# Designing a nanobody against a TetR family transcriptional regulator

The target is a TetR family transcriptional regulator from Actinomycetes, possibly a single domain of it.

Target sequence: MLRHTLTAAARTRSGLRPHARALRESMSAVVHRVLTEARAAGGLAAGLDIDLETARLYALLDGLSLRAVAGEPDSPRAVLRHHLDTLP

Starting nanobody, numbered sequentially along the chain: QVQLVESGGGLVQPGGSLRLSCAASGSISSIILMGWYRQAPGEQRESVASMFAFDALFYADSVKGRFTISRDNAKNTVALQMNSLKPEDTAVYYCHADILGGYPVPEYWGQGTQVTVSS

Predicted structure:
């Protein structure tokens, strides 16, 4: 189990590096737009640093995805929901 | 290529409810976000609700508690349940999807469905 999970993760990072960059760019851009629109709609603090919060949210999503690949029985939806609920 | 088809719009009285549906077809495995925008006459199009990775949900402040976005993965559809409708909700509602594809992110729009809240 662990060896297969680590092998799959390694193959994804090394064998799909150009696709991983495209995925990261697409996801980061979508996160940035969503946070920008939420702030404009009054759902987030007007002074929120969108670039910093984009980096934070993307890092969380990346970490939740990595844990899911490793078979960790976390509650990624609950973790993400909590993060979003605590944004100022 | 992705095609988005909205349905469920119509005329309703204040306090009423409507359920919008958006069916996606085509190259749908590349969709990374789906959601709803709306545009009233003379207004800018605004985000209403969206669903992102791990079913992360985002709502405009003006619709929180009244609108619910949900997904039916078996039918590749996203629905918007709209309750306690107000005249201010009158707009054309558009389904929207972002597709994995680098930067700028490719996006697709439905044709729109009219929602009218009037007594």
């Amino acid at each position: 189990m662990l060896r297969h999970t680590l092998t799959a993760a390694a193959r994804t990072r090394s064998g799909l590096r150009p696709h991983a960059r495209a995925l990261r760019e697409s996801m980061s851009a979508v996160v940035h737009r969503v946070l920008t629109e939420a702030r404009a709609a009054g759902g987030l603090a007007a002074g929120l640093d969108i670039d910093l919060e984009t980096a934070r949210l993307y890092a969380l999503l990346d970490g939740l995805s990595l844990r899911a690949v490793a078979g960790e029985p976390d509650s990624p939806r609950a973790v993400l929901r909590h993060h979003l609920d605590t944004l100022p | 290529q992705v095609q988005l088809v909205e349905s469920g719009g119509g005329l309703v009285q204040p306090g009423g409810s409507l359920r919008l549906s958006c069916a996606a077809s085509g190259s749908i495995s590349s969709i990374i976000l789906m959601g709803w925008y709306r545009q009233a006459p003379g207004e800018q199009r605004e985000s209403v609700a969206s669903m992102f990775a791990f079913d992360a949900l985002f709502y405009a402040d003006s619709v929180k508690g009244r609108f619910t976005i949900s997904r039916d993965n078996a039918k590749n559809t996203v629905a918007l349940q709209m309750n306690s409708l107000k005249p201010e909700d009158t707009a054309v509602y558009y389904c929207h999807a972002d597709i994995l594809g680098g930067y700028p992110v490719p996006e697709y729009w439905g044709q729109g469905t009219q929602v009218t809240v009037s007594s």

All structures and binding outcomes described here are computed by a structure prediction model, and none is measured.

## The CDR3 loop and its neighbours

Round 1 tries G102I, and the result is a poorer predicted binder than the starting design. Gly102, in the nanobody's CDR3, makes a backbone hydrogen bond to the target's Ser26, while the isoleucine variant cannot be placed on the target with confidence. Glycine reaches backbone angles that are costly for a β-branched residue, so the loop may need that freedom, or may simply lack room for a side chain.

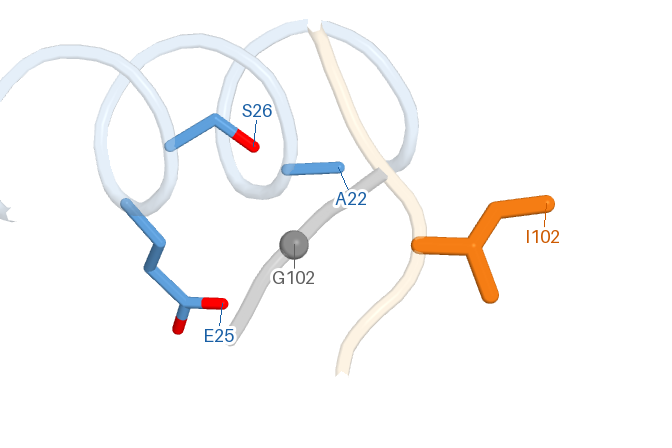
G102I laid onto the earlier design's pose near target Ala22, Glu25 and Ser26, with the old residue in gray, the new one in orange and the target's residues in blue. In every panel, a dashed line is a polar contact in that particular model; the text follows the consensus of the predictions, so the two can differ.

In round 2, G102P also makes the nanobody less likely to bind, by the model. Again there is no reliable pose. Proline restricts the backbone and has no amide hydrogen to donate, but since isoleucine fares poorly too, the simpler inference is that this spot favors something small and flexible. Gly102 stays.

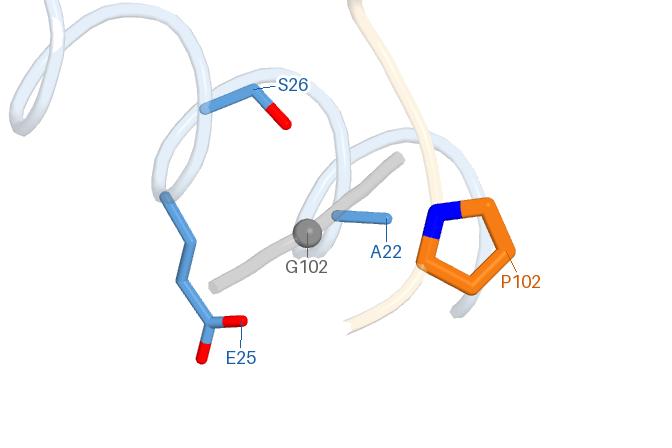
G102P laid onto the earlier design's pose, beside target Ala22, Glu25 and Ser26.

Round 3 combines I32S+F54T+A56W, and the predicted effect is negative. In the starting design, CDR1's Ile32 rests against target Ser26, Met27 and Val30. In CDR2, Phe54 lies on target Leu64, Pro76 and Leu80, and Ala56 also touches Leu80. The mutations trade hydrophobic side chains for small polar ones and put a bulky indole where a methyl group was. Any of these could explain why the model finds no convincing complex, so none can be singled out.

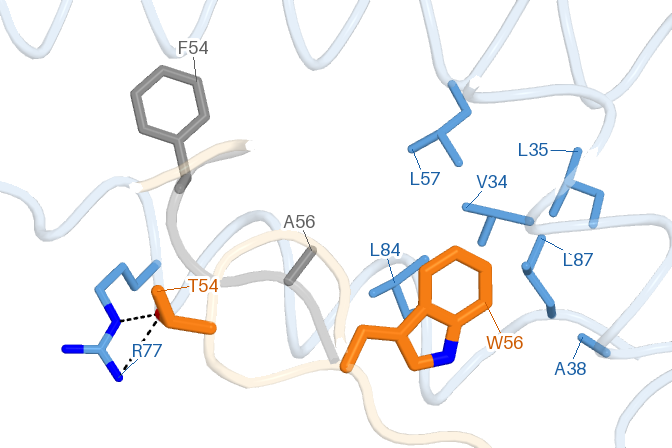
A56W and F54T, with target residues including Val34, Leu57, Arg77 and Leu84.

With G101D, round 4 gives a better predicted binder. The nanobody's Gly101 only grazes target Ser26, and the aspartate makes no consistent contact either. The differences lie elsewhere: Tyr103 in CDR3 now settles against target Ala22 and Leu23, while Ile32 loses target Val30 and Gly102 gives up its hydrogen bond to Ser26. Aspartate may favor a loop shape that presents the tyrosine better. The lost hydrogen bond is apparently dispensable, so it is unlikely to be why glycine is preferred at 102. The G101D design becomes the running best.

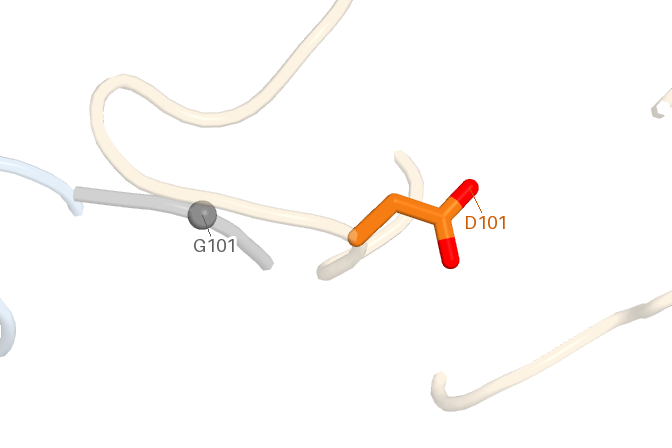
G101D with the old binder laid onto the new pose, and no target residue close enough to be drawn.

## Along the target helix from Ala22 to Arg33

I32L, in round 5, is predicted to be tolerated, with no real gain or loss. Leucine leans on target Met27 just as isoleucine does. The side chains have the same size and similar hydrophobicity, and the flexible methionine seems indifferent to where they branch. The running best keeps Ile32.

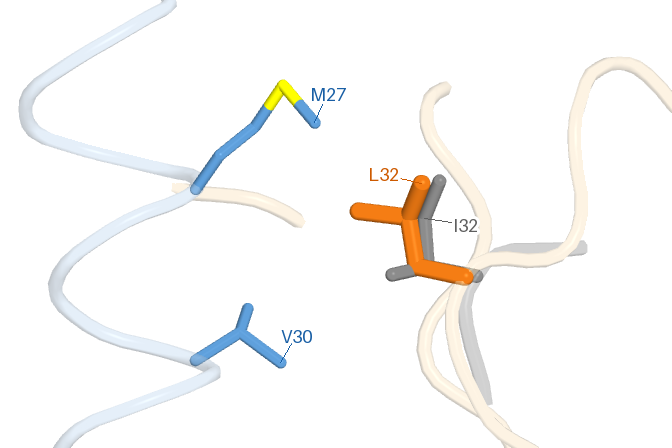
I32L beside target Met27 and Val30.

Round 6 brings D55S+H96R+Y103A, a combination predicted to be severely damaging. In the running best, CDR2's Asp55 forms a salt bridge with target Arg77, CDR3's His96 just brushes target Arg33, and Tyr103 covers target Ala22 and Leu23. The variant has no dependable pose. It removes a charge partner, puts a positive charge near a target arginine and strips away an aromatic ring, all plausible costs that this round cannot separate.

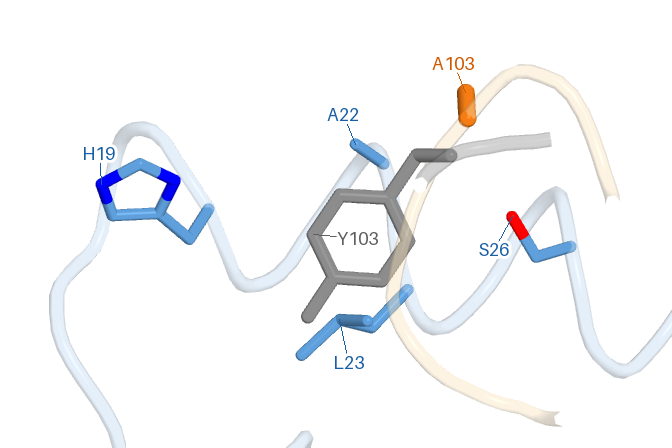
Y103A, with target His19, Ala22, Leu23 and Ser26.

Round 7 tests E107P and leaves the prediction essentially unchanged. Glu107, at the end of CDR3, forms a salt bridge with target Arg33, whereas proline has no lasting contact with the target. That ion pair seems to be worth little, perhaps because the nanobody's Asp98 already pairs with the same arginine. The mutation is not carried forward.

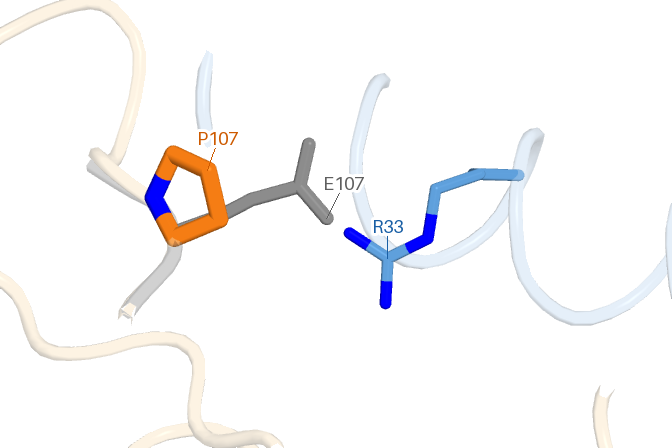
E107P next to target Arg33.

In round 8, Y103R is less likely to bind than the running best, by the model. The tyrosine's packing against target Ala22 and Leu23 disappears, and arginine finds no steady partner. The whole pose shifts: the nanobody's Phe52 picks up target Met27, but Phe54 leaves target Leu61 and Leu80, and framework Asp61 loses a backbone hydrogen bond with target Ala41. A flat ring probably suits this nonpolar patch better than a charged chain does, and may help to hold distant parts of the interface in register. Tyr103 is retained.

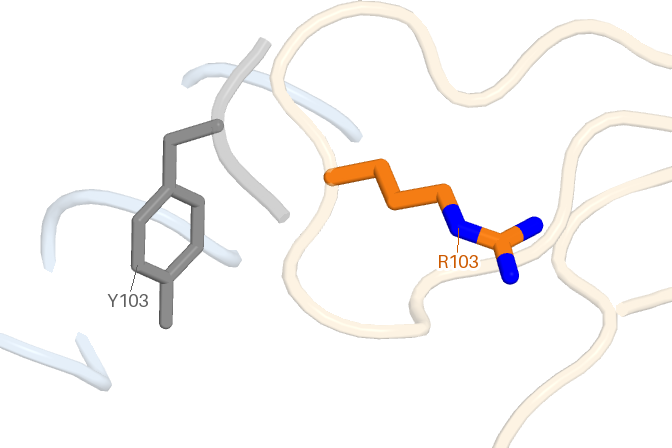
Y103R with the old binder laid onto the new pose, and no target residue near enough to be drawn.

For E107Q, in round 9, the predicted effect is positive. The salt bridge to target Arg33 gives way to a glancing contact, and framework Lys64 gains a hydrogen bond to the backbone of target Gly43. Losing the charge cannot be the whole explanation, since proline loses it too and brings no gain. Glutamine keeps the reach of glutamate and may let the nanobody sit a little differently, though the local contacts do not explain the improvement. Gln107 joins Asp101 in the running best.

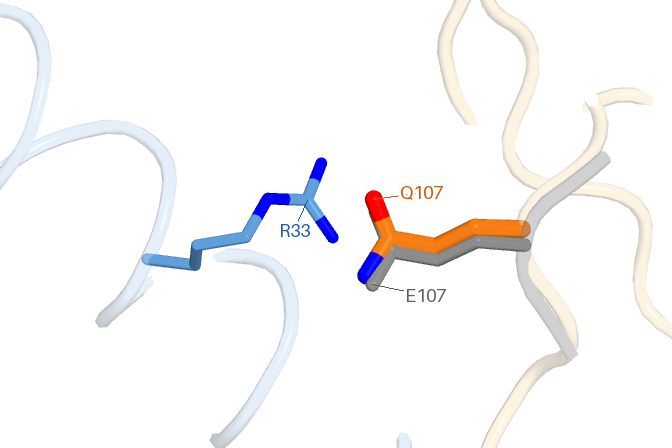
E107Q next to target Arg33.

Round 10 tries Y59P+Y103E+Q107F and produces a far poorer predicted binder. Beforehand, the nanobody's Tyr59 and Gln107 make only marginal contact with target Gly43 and Arg33, respectively, while Tyr103 spreads over target His19, Ala22, Leu23 and Ser26. Afterwards the model cannot settle on a pose. A charge at 103 echoes round 8, but proline could also disturb the strand at the end of CDR2, and the phenylalanine's share is unknown.

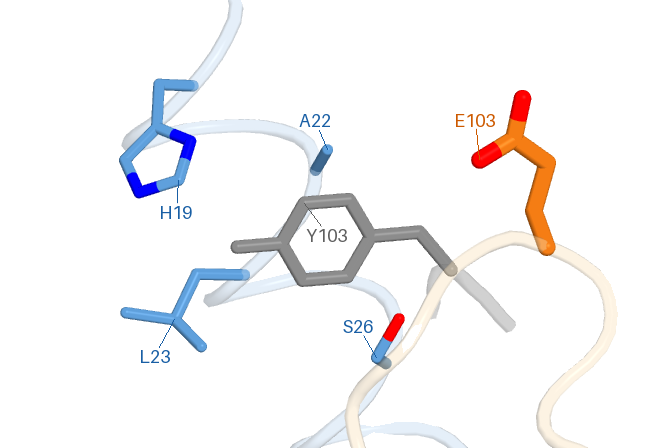
Y103E, with target His19, Ala22, Leu23 and Ser26.

L100R, in round 11, is predicted to be damaging. Leu100 in CDR3 sits against target Leu23, and arginine keeps that contact, presumably through the aliphatic part of its side chain. Farther away, the hydrogen bond from the nanobody's Lys64 to target Gly43 is lost. A charged group is probably a less comfortable neighbour for Leu23 than another leucine is, even though the contact survives. Leu100 remains.

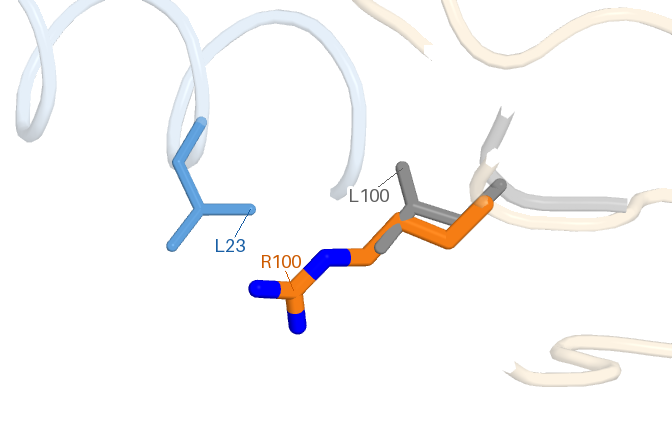
L100R against target Leu23.

## CDR2 and the target's leucine-rich face

Round 12 introduces F52L, which is predicted to be advantageous. The nanobody's Phe52 contacts target Val30, Val31 and Leu61, and leucine keeps only Leu61. Its neighbours gain, however: Leu33 in CDR1 now reaches target Val30, and Phe58 in CDR2 reaches target Ala38. A smaller side chain that is still hydrophobic may let the surrounding surfaces close up, so a residue's own contacts can be a poor guide to its value. Leu52 enters the running best.

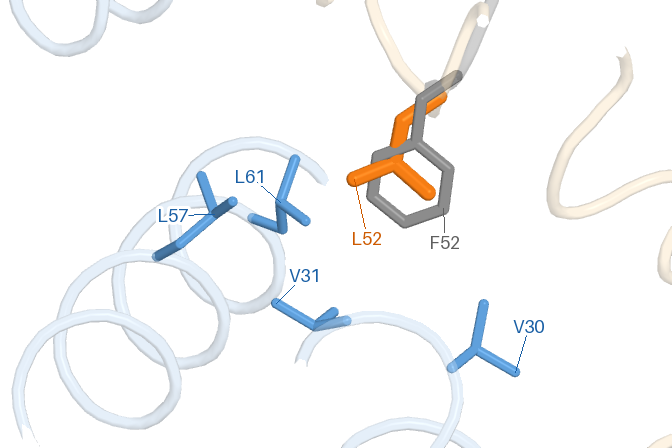
F52L among target Val30, Val31, Leu57 and Leu61.

In round 13, the predicted effect of F54Y is neutral. The nanobody's Phe54 nestles among target Leu61, Leu64, Ser65, Pro76 and Leu80. Tyrosine keeps the hydrophobic contacts, also touches target Arg77 and forms a hydrogen bond to Ser65. A hydroxyl must shed water to enter such a site, and the new bond may only repay that cost. The running best still has Phe54.

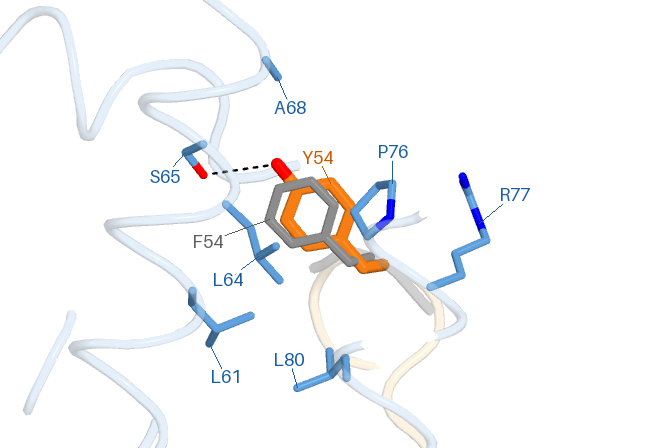
F54Y, with target residues including Leu61, Leu64, Ser65, Pro76, Arg77 and Leu80.

Round 14 makes L52N, and the design is much less likely to bind, by the model. With leucine's contact to target Leu61 taken away, no trustworthy pose emerges. Asparagine is roughly the shape of leucine, but its amide needs hydrogen-bond partners that the target's valines and leucines here are ill equipped to supply. Read alongside round 12, this suggests that position 52 can shrink but should stay nonpolar. Leu52 is kept.

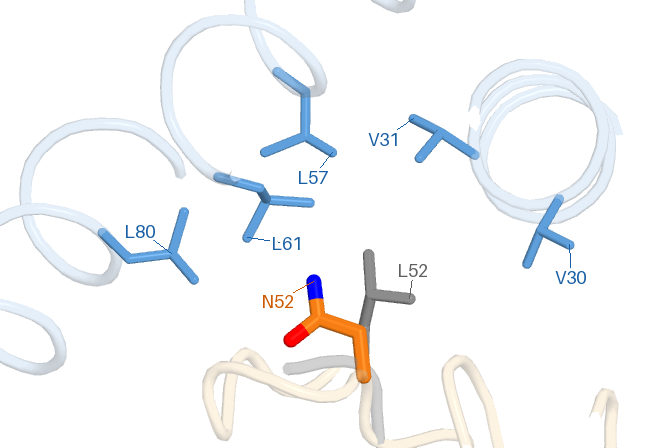
L52N laid onto the earlier design's pose, near target Val30, Val31, Leu57, Leu61 and Leu80.

F54Y+A56L+L57A, in round 15, yields a better predicted binder. Tyr54 again bonds to target Ser65 and lies on Leu64, Pro76 and Leu80, although both it and the nanobody's Leu52 lose contact with target Leu61. Where Ala56 touches only target Leu80, Leu56 extends across the target's Leu57, Leu80 and Leu84. The nanobody's own position 57 hardly meets target Leu84, whether as leucine or as alanine.

Since F54Y alone is neutral, the added hydrophobic packing at 56 is an attractive explanation. No variant isolates it, though, and L57A or an interplay among the mutations could contribute. All three pass into the running best.

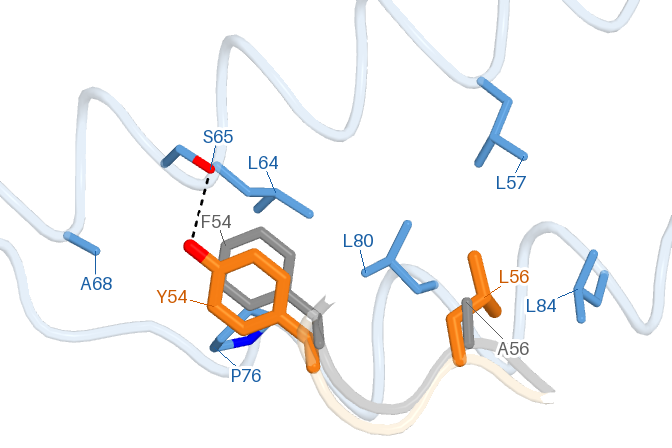
F54Y and A56L, with target residues including Leu57, Leu64, Ser65, Pro76, Leu80 and Leu84.

Round 16 tests F58V, and the predicted effect is negative. The nanobody's Phe58 spans target Val34, Leu35, Ala38 and Leu84. Valine holds on to Val34 and Ala38 but falls short of the leucines, and Ile32 in CDR1 also loses target Val30. Unlike position 52, this site appears to need the reach of a large side chain, so Phe58 stays.

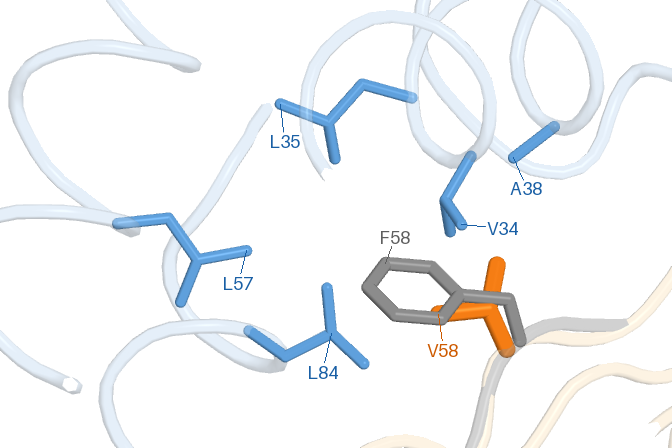
F58V, with target Val34, Leu35, Ala38, Leu57 and Leu84.

## The whole interface

The best design overall comes from round 15 and carries F52L+F54Y+A56L+L57A+G101D+E107Q. It is a far better predicted binder than the starting nanobody, and its interface is modelled with confidence.

Final sequence: QVQLVESGGGLVQPGGSLRLSCAASGSISSIILMGWYRQAPGEQRESVASMLAYDLAFYADSVKGRFTISRDNAKNTVALQMNSLKPEDTAVYYCHADILDGYPVPQYWGQGTQVTVSS

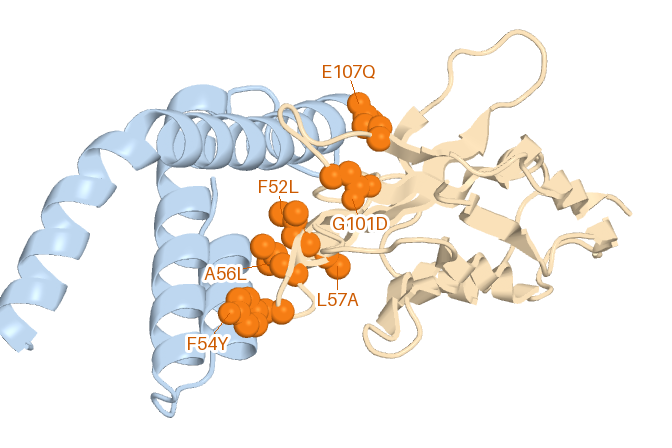
The whole final complex, with the target in pale blue, the binder in pale orange and the side chains that differ from the start as orange spheres.

The predictions favor a binder that covers the target's hydrophobic helical face with side chains sized to each site. In CDR2, that means leucine at 52, which ends up against target Val34, and phenylalanine or tyrosine at 54, over target Leu64, Pro76 and Leu80. A large ring at 58 reaches target Leu35 and Leu84. Leucine at 56 fits against the target's Leu57, Leu80 and Leu84, although its support comes from a combined change.

Along the target helix that runs from Ala22 past Val30, the model favors isoleucine or leucine at binder position 32, leucine at 100 and tyrosine at 103, with the nanobody's Leu33 and Val105 also covering target Val30. Aspartate at 101 and glycine at 102 are preferred, probably for the shape they give CDR3, and glutamine is preferred at 107.

The modelled polar contacts include binder Asp55 with target Arg77, Asp98 with target Arg33, Tyr37 with target Glu37, and Asp61 and Lys64 with the target's backbone at Ala41 and Gly43. None of these binder residues is mutated alone, so their individual worth is unknown. The predictions argue against a polar residue such as asparagine at 52, a small one at 58, arginine at 100, a charge at 103, and a bulky or rigid residue at 102. They also suggest that an extra hydrogen bond or salt bridge need not help, and that close nonpolar fit is the better guide on this target.